# A nanobody at the helices and strands of a NIPSNAP protein

Our target was a NIPSNAP domain-containing protein: MITCHLRYVIDPYKLAEFEEYARLWIPIVNRMGGTHHGYFLPSEGANNIAIALFSFPSLAAYEDYRTRMASDPECQAAFELDKHNRSIVSYERSFMRPVLG

Our starting binder was a nanobody: QVQLQESGGGLVQPGGSLRLSCAASGFNFFSYSMSWVRQAPEKGLEWVSTIQDPLDITYYKDSVKGRFTVSRDNAKNTLYLQMNSLKPEDAAQYYCARIGGGGNPRDLSGLDLRGQGTQVTVSS

The site had two sides. The target's helices supplied Glu63, Arg66, Thr67, Ala70 and Phe79, while Ile88 led into a strand running from Val89 to Phe95. Numbering is sequential along each chain and follows no antibody scheme. Every structure and binding outcome here came from prediction, and none was measured.

At the start, the binder's CDR2 loop lay across both sides, with CDR1 against the helical side and CDR3 against the strand. Each candidate carried one edit to the template, meaning the best design up to that point.

## CDR2 and the edge of CDR3

Let's begin with alanine in place of the binder's Leu55. When this edit was introduced, predicted binding weakened sharply. The leucine had rested against two aromatic rings, the target's Phe79 and Tyr91, and with alanine the binder could not be placed reliably. A lone methyl group was probably too short to cover that hydrophobic surface.

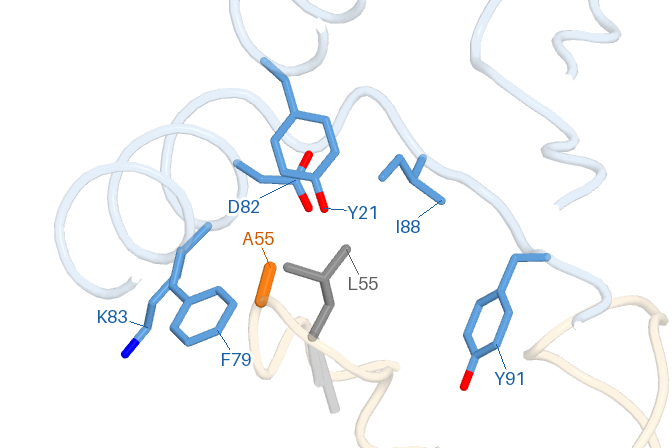
Alanine (orange) in place of the binder's Leu55 (gray), with target residues including Phe79 and Tyr91 in blue. In every panel, a dashed line is a polar contact in that particular model; only those that persist from model to model count as bonds in the text.

The candidate with valine in place of Ile57 was dropped, as it was predicted to bind far worse. Isoleucine had leaned on the target's Ile88 and Tyr91, whereas valine gave no dependable complex. The two differ by just one carbon, which suggested that reach mattered a great deal here.

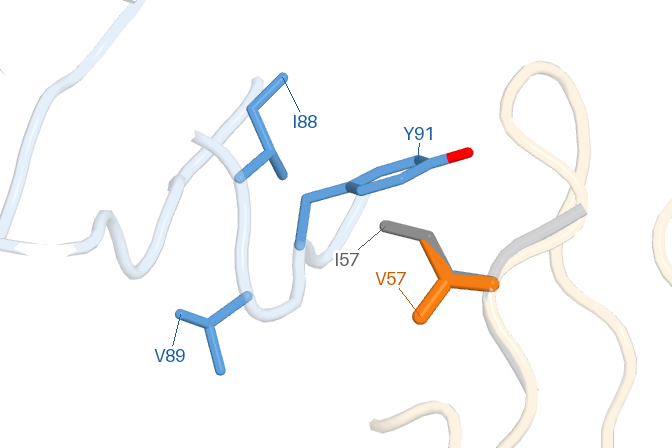
Valine in place of Ile57, overlaid on the template's pose beside the target's Ile88, Val89 and Tyr91.

As a result of lysine in place of Gln52, computed affinity fell steeply. Glutamine had lain against the target's Tyr91 and hydrogen-bonded to it through both side chain and backbone. The lysine candidate found no convincing position, perhaps because its positive charge came too near the target's Arg93.

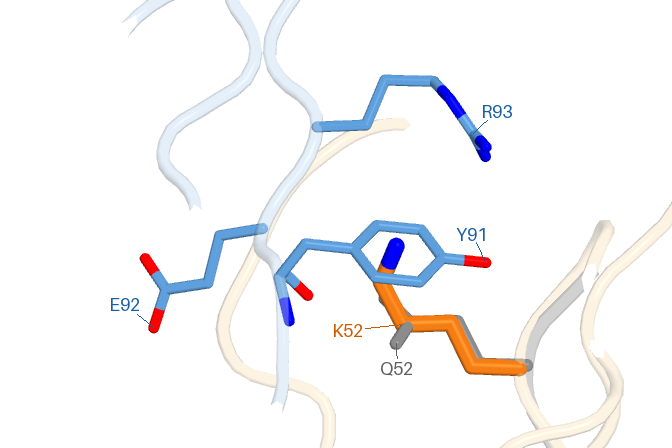
Lysine in place of Gln52, overlaid on the template's pose beside the target's Tyr91, Glu92 and Arg93.

Glycine in place of Asn104, within CDR3, strongly disfavored predicted binding. Asparagine had only grazed the target's Glu92, yet without it the whole placement became uncertain. The contacts did not explain this, although glycine may have loosened the loop.

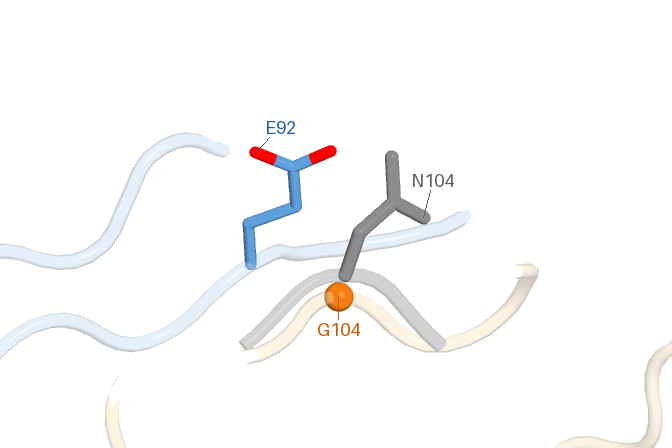
Glycine in place of Asn104, overlaid on the template's pose near the target's Glu92.

Back in CDR2, when asparagine was introduced in place of Asp56, modelled binding weakened. Aspartate had been just within reach of the target's Lys83, and its neutral counterpart left the complex poorly defined. Since the shapes are so similar, a lost attraction between opposite charges was a plausible cause.

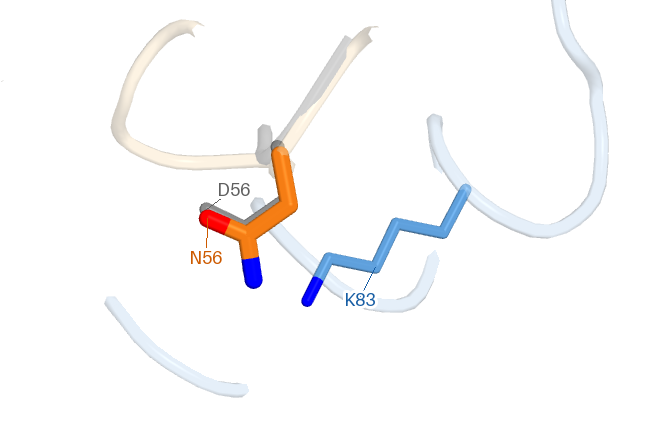
Asparagine in place of Asp56, overlaid on the template's pose near the target's Lys83.

The candidate with tyrosine in place of Asn104 was set aside, with far worse predicted binding. Again a faint contact with the target's Glu92 gave way to an unsettled complex. Both a tiny residue and a bulky one had now fared badly, hinting that asparagine supported the loop's shape.

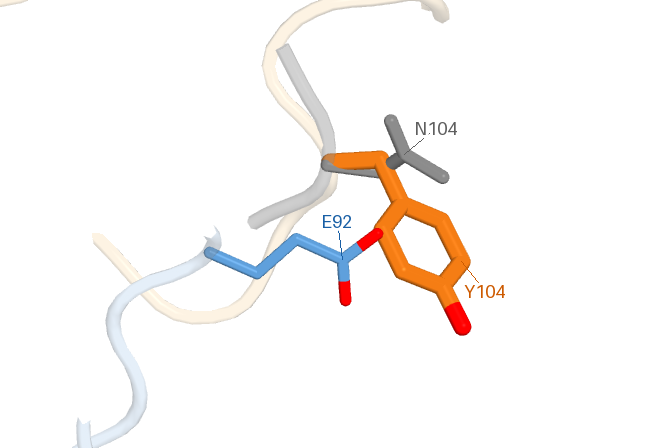
Tyrosine in place of Asn104, overlaid on the template's pose near the target's Glu92.

With glycine in place of Leu55, expected affinity decreased greatly. No side chain remained to meet the target's Phe79 and Tyr91, and no trustworthy arrangement emerged. As with alanine, the likely cost was hydrophobic packing.

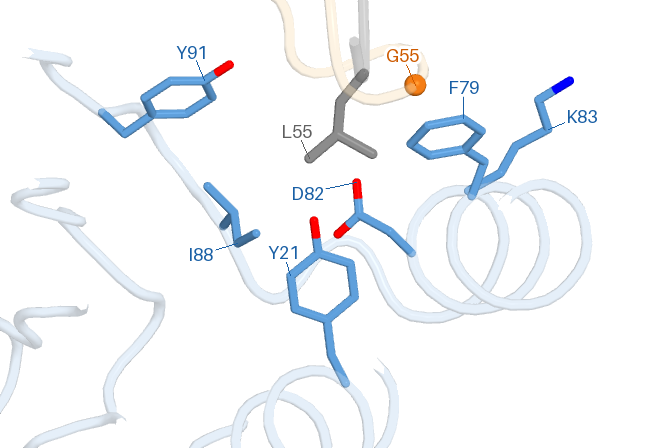
Glycine in place of Leu55, among the target's Tyr21, Phe79, Ile88 and Tyr91.

Leucine in place of Pro105, within CDR3, weighed heavily against modelled binding. Proline had merely brushed the target's Tyr91 and Glu92, too little to explain why the leucine candidate had no clear position. Proline restricts the backbone, so its contribution may have been stiffness.

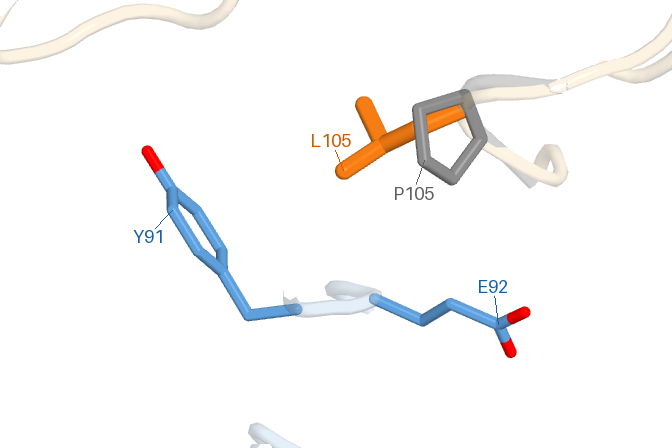
Leucine in place of Pro105, overlaid on the template's pose beside the target's Tyr91 and Glu92.

When isoleucine went in place of Asp53, predicted binding became much weaker. Aspartate had formed salt bridges with the target's Arg66 and Arg93, while its backbone hydrogen-bonded to Tyr91 and Arg93. Isoleucine offered those arginines no countercharge, which probably explained its uncertain placement. The starting design was therefore still the template.

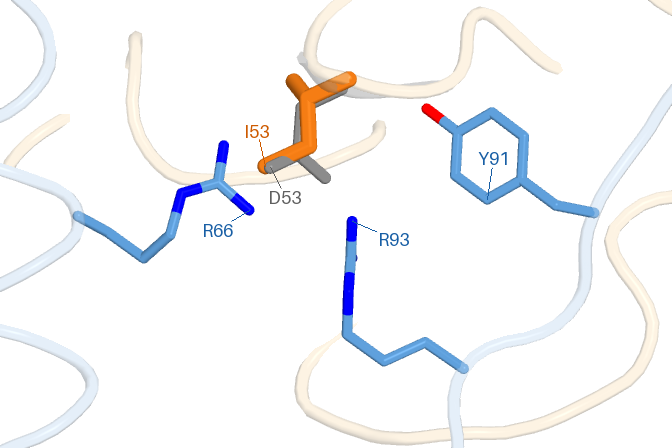
Isoleucine in place of Asp53, overlaid on the template's pose beside the target's Arg66, Tyr91 and Arg93.

## CDR3 near the target's Phe95, and the CDR1 flank

The candidate with tryptophan in place of Gly101 was a keeper, predicted to bind far better. Glycine had scarcely reached the target's Phe95. Tryptophan lay against Tyr62, Glu63, Arg66 and Phe95, and its backbone hydrogen-bonded to the target's Arg93. Its broad ring apparently filled open space between helix and strand.

Elsewhere, the binder's Ser31 gained a hydrogen bond to the backbone of the target's Arg66. The binder's Asn28 lost its hydrogen bond to the target's Thr67, and the target's Tyr91 lost both its bond to the binder's Gln52 backbone and its packing with Pro54. This candidate became the template.

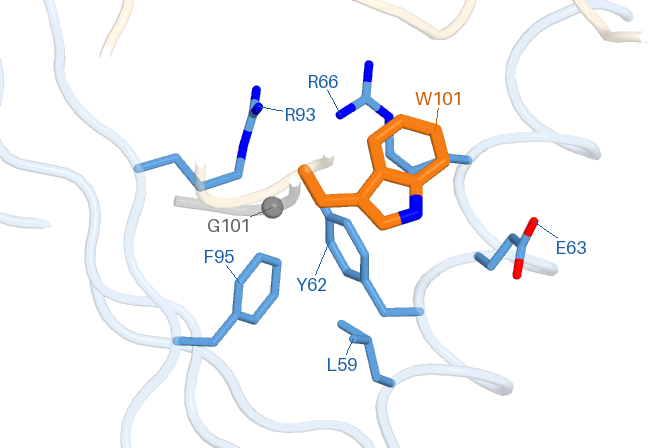
Tryptophan in place of Gly101, among the target's Tyr62, Glu63, Arg66, Arg93 and Phe95.

Next door, with valine in place of Gly102, computed affinity held. Glycine had skimmed the target's Arg93 and Phe95, and valine settled against Phe95. The binder's Phe30 also reached the target's Met69, and its Pro54 returned to the target's Tyr91. These extra contacts brought no clear benefit, and the edit was not kept.

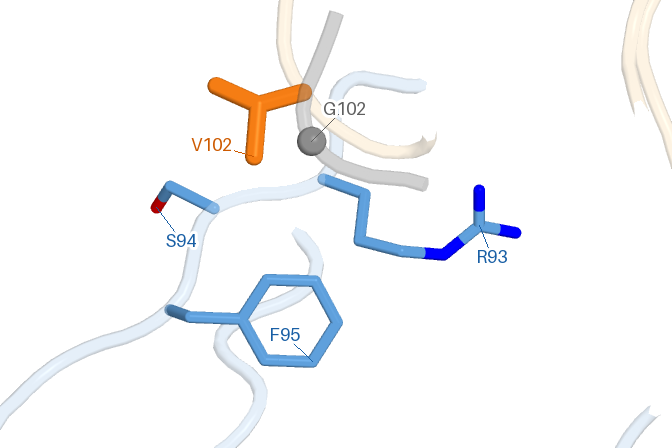
Valine in place of Gly102, beside the target's Arg93, Ser94 and Phe95.

Glutamine in place of Phe30, within CDR1, had a neutral influence on predicted binding. In this template phenylalanine had touched the target's Ala70 and Phe79, while glutamine retained only Ala70. The ring thus seemed dispensable, though the template stayed unchanged.

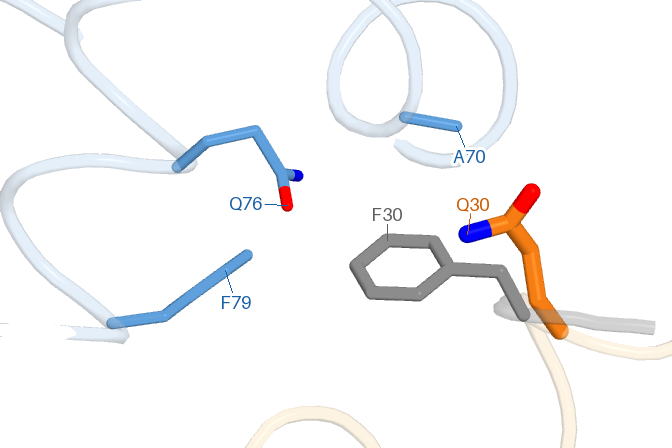
Glutamine in place of Phe30, beside the target's Ala70, Gln76 and Phe79.

When aspartate was introduced in place of Gly102, modelled binding stayed about the same. Like valine, it turned a glancing contact with the target's Phe95 into packing and brought the binder's Pro54 back to the target's Tyr91. The position appeared to accept hydrophobic and charged side chains alike, and glycine was retained.

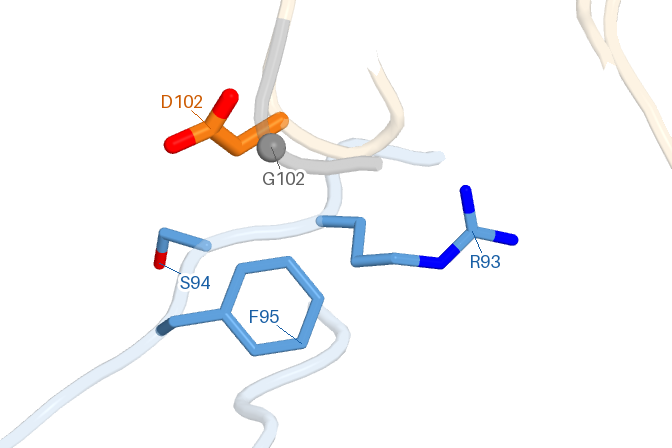
Aspartate in place of Gly102, beside the target's Arg93, Ser94 and Phe95.

## Around the target's Phe79 and Tyr91

The candidate with glycine in place of Leu55, now alongside Trp101, was dropped for far worse predicted binding. Here leucine had nestled against the target's Tyr21, Phe79 and Ile88, whereas glycine made no lasting contact.

The binder's Asp53 gained a hydrogen bond to the target's Tyr91, but other links to the target disappeared: Asp56's salt bridge to Lys83, Ile57's packing against Val89 and Trp101's backbone bond to Arg93. Even with tryptophan present, the leucine seemed to anchor the contacts around it.

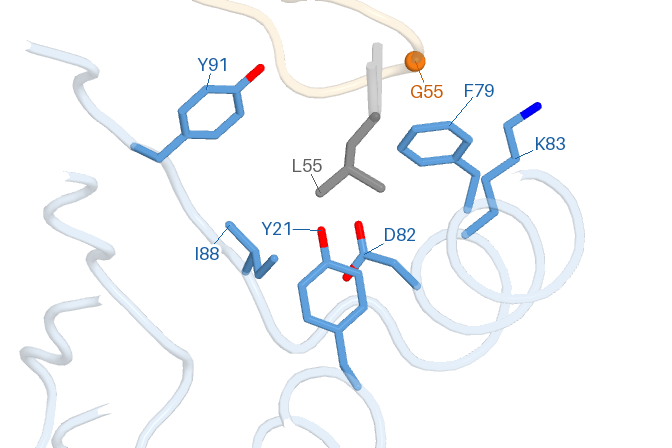
Glycine in place of Leu55, among the target's Tyr21, Phe79, Lys83 and Ile88.

As a result of arginine in place of Gln52, expected affinity dropped sharply. Glutamine had packed against the target's Tyr91 and hydrogen-bonded to its backbone, but arginine left the binder's position in doubt. Together with the lysine result, this pointed to positive charge as the difficulty.

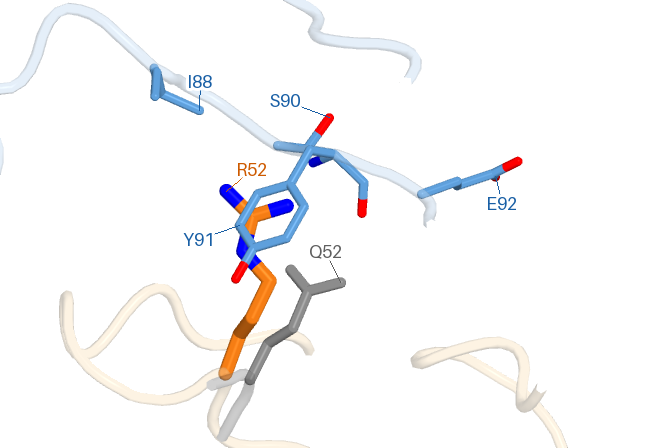
Arginine in place of Gln52, overlaid on the template's pose beside the target's Ile88, Ser90, Tyr91 and Glu92.

Asparagine in place of Arg106, within CDR3, made little difference to predicted binding. Arginine had lightly touched the target's Ser90, and asparagine found no consistent partner. Meanwhile the binder's Asn104 gained packing against the target's Glu92 and a hydrogen bond to the Arg93 backbone, while the binder's Trp101 lost its bond to that arginine. These shifts may have cancelled out, and the edit was not carried forward.

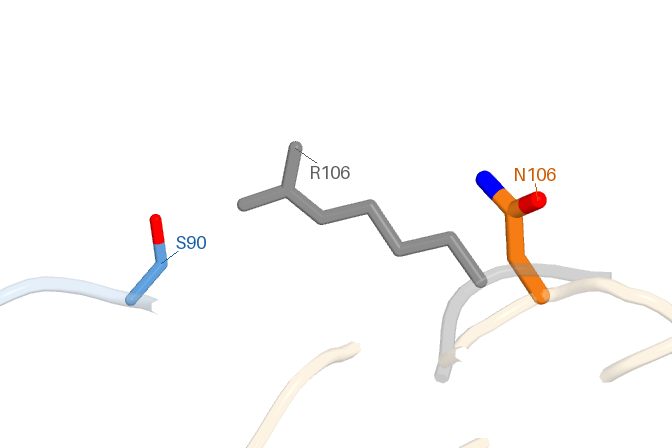
Asparagine in place of Arg106, near the target's Ser90.

When methionine was put in place of Tyr59, computed binding weakened, so tyrosine stayed. It had rested on the target's Ser90 and hydrogen-bonded to the backbone of Tyr91, and methionine maintained neither contact. The binder's Leu55 also lost the target's Tyr21, and Trp101 lost its backbone bond to the target's Arg93. The strand's edge probably suited a rigid ring tipped with a hydroxyl.

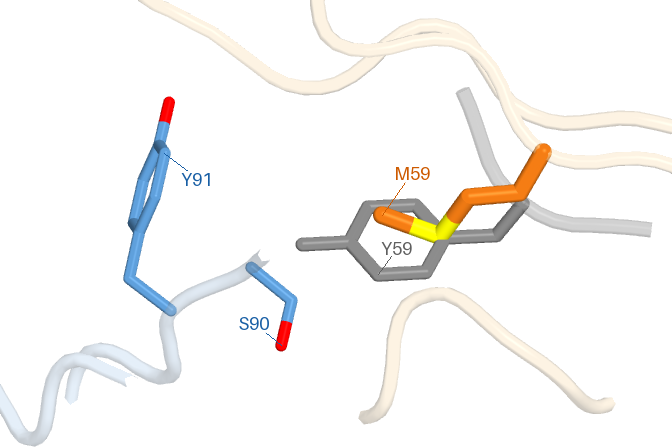
Methionine in place of Tyr59, beside the target's Ser90 and Tyr91.

The candidate with phenylalanine in place of Gln52 showed no real gain or loss in predicted binding and was not kept. It gave up glutamine's side-chain hydrogen bond to the target's Tyr91, but bonded to that residue through its backbone and packed against both Tyr91 and Arg93.

The binder's Tyr32 gained a hydrogen bond to the target's Glu63, and Leu55 added contacts with the target's Asp82 and Tyr91. Against that, the binder's Phe30, Ser31 and Asp56 lost links to the target's Phe79, Arg66 and Lys83, respectively. Bulk was tolerated at position 52, then, which supported charge as the problem with lysine and arginine.

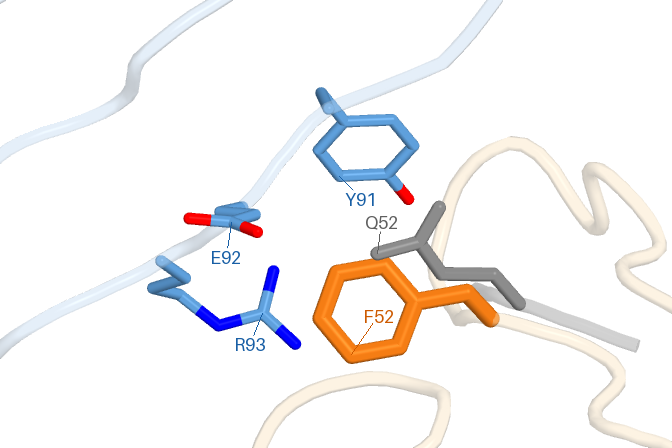
Phenylalanine in place of Gln52, beside the target's Tyr91, Glu92 and Arg93.

As a result of glutamate in place of Pro54, predicted affinity increased, and the edit was kept. Proline had rested against the target's Phe79. Glutamate preserved that contact and added a salt bridge to the target's Arg66. The binder's Asp53 and Leu55 both gained packing against the target's Tyr91, and Asp53 now hydrogen-bonded to it through its side chain instead of its backbone. A second acid likely suited this arginine-lined patch.

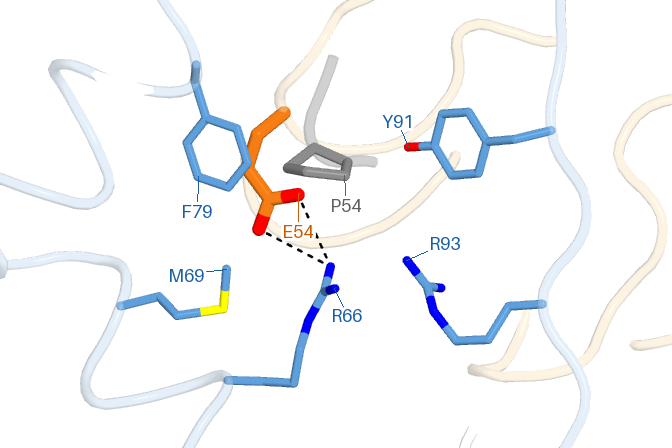
Glutamate in place of Pro54, among the target's Arg66, Phe79, Tyr91 and Arg93.

## The interface as a whole

The best design combined tryptophan in place of Gly101 with glutamate in place of Pro54. Its interface was modelled with confidence, and it was predicted to bind far better than the start.

Its sequence was: QVQLQESGGGLVQPGGSLRLSCAASGFNFFSYSMSWVRQAPEKGLEWVSTIQDELDITYYKDSVKGRFTVSRDNAKNTLYLQMNSLKPEDAAQYYCARIGWGGNPRDLSGLDLRGQGTQVTVSS

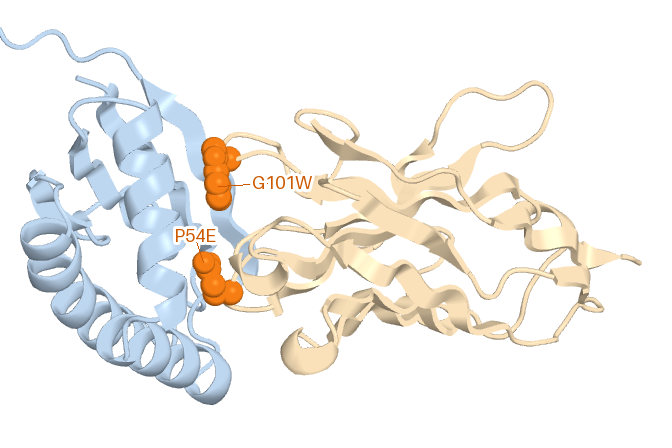
The final complex, with the target pale blue, the binder pale orange, and the binder's Glu54 and Trp101 side chains as orange spheres.

So what did this target want from a binder? The predictions favored a large aromatic side chain at binder position 101, between the target's Tyr62 and Phe95, and full-sized hydrophobic ones at 55 and 57, over the target's Phe79, Ile88 and Tyr91. They favored acids at 53, 54 and 56, facing the target's Arg66, Arg93 and Lys83. Along the strand, they preferred tyrosine at 59 and an uncharged residue, glutamine or phenylalanine, at 52.

Binder positions 30, 102 and 106 tolerated the edits tried, although Arg106 did engage the target's Ser90 and Glu92 in the final model. The predictions argued against shortening the binder's Leu55 or Ile57, removing the charge at 53 or 56, or putting a positive charge at 52. They also argued against replacing its Asn104 or Pro105, where every edit tried was costly despite how little either residue touched the target.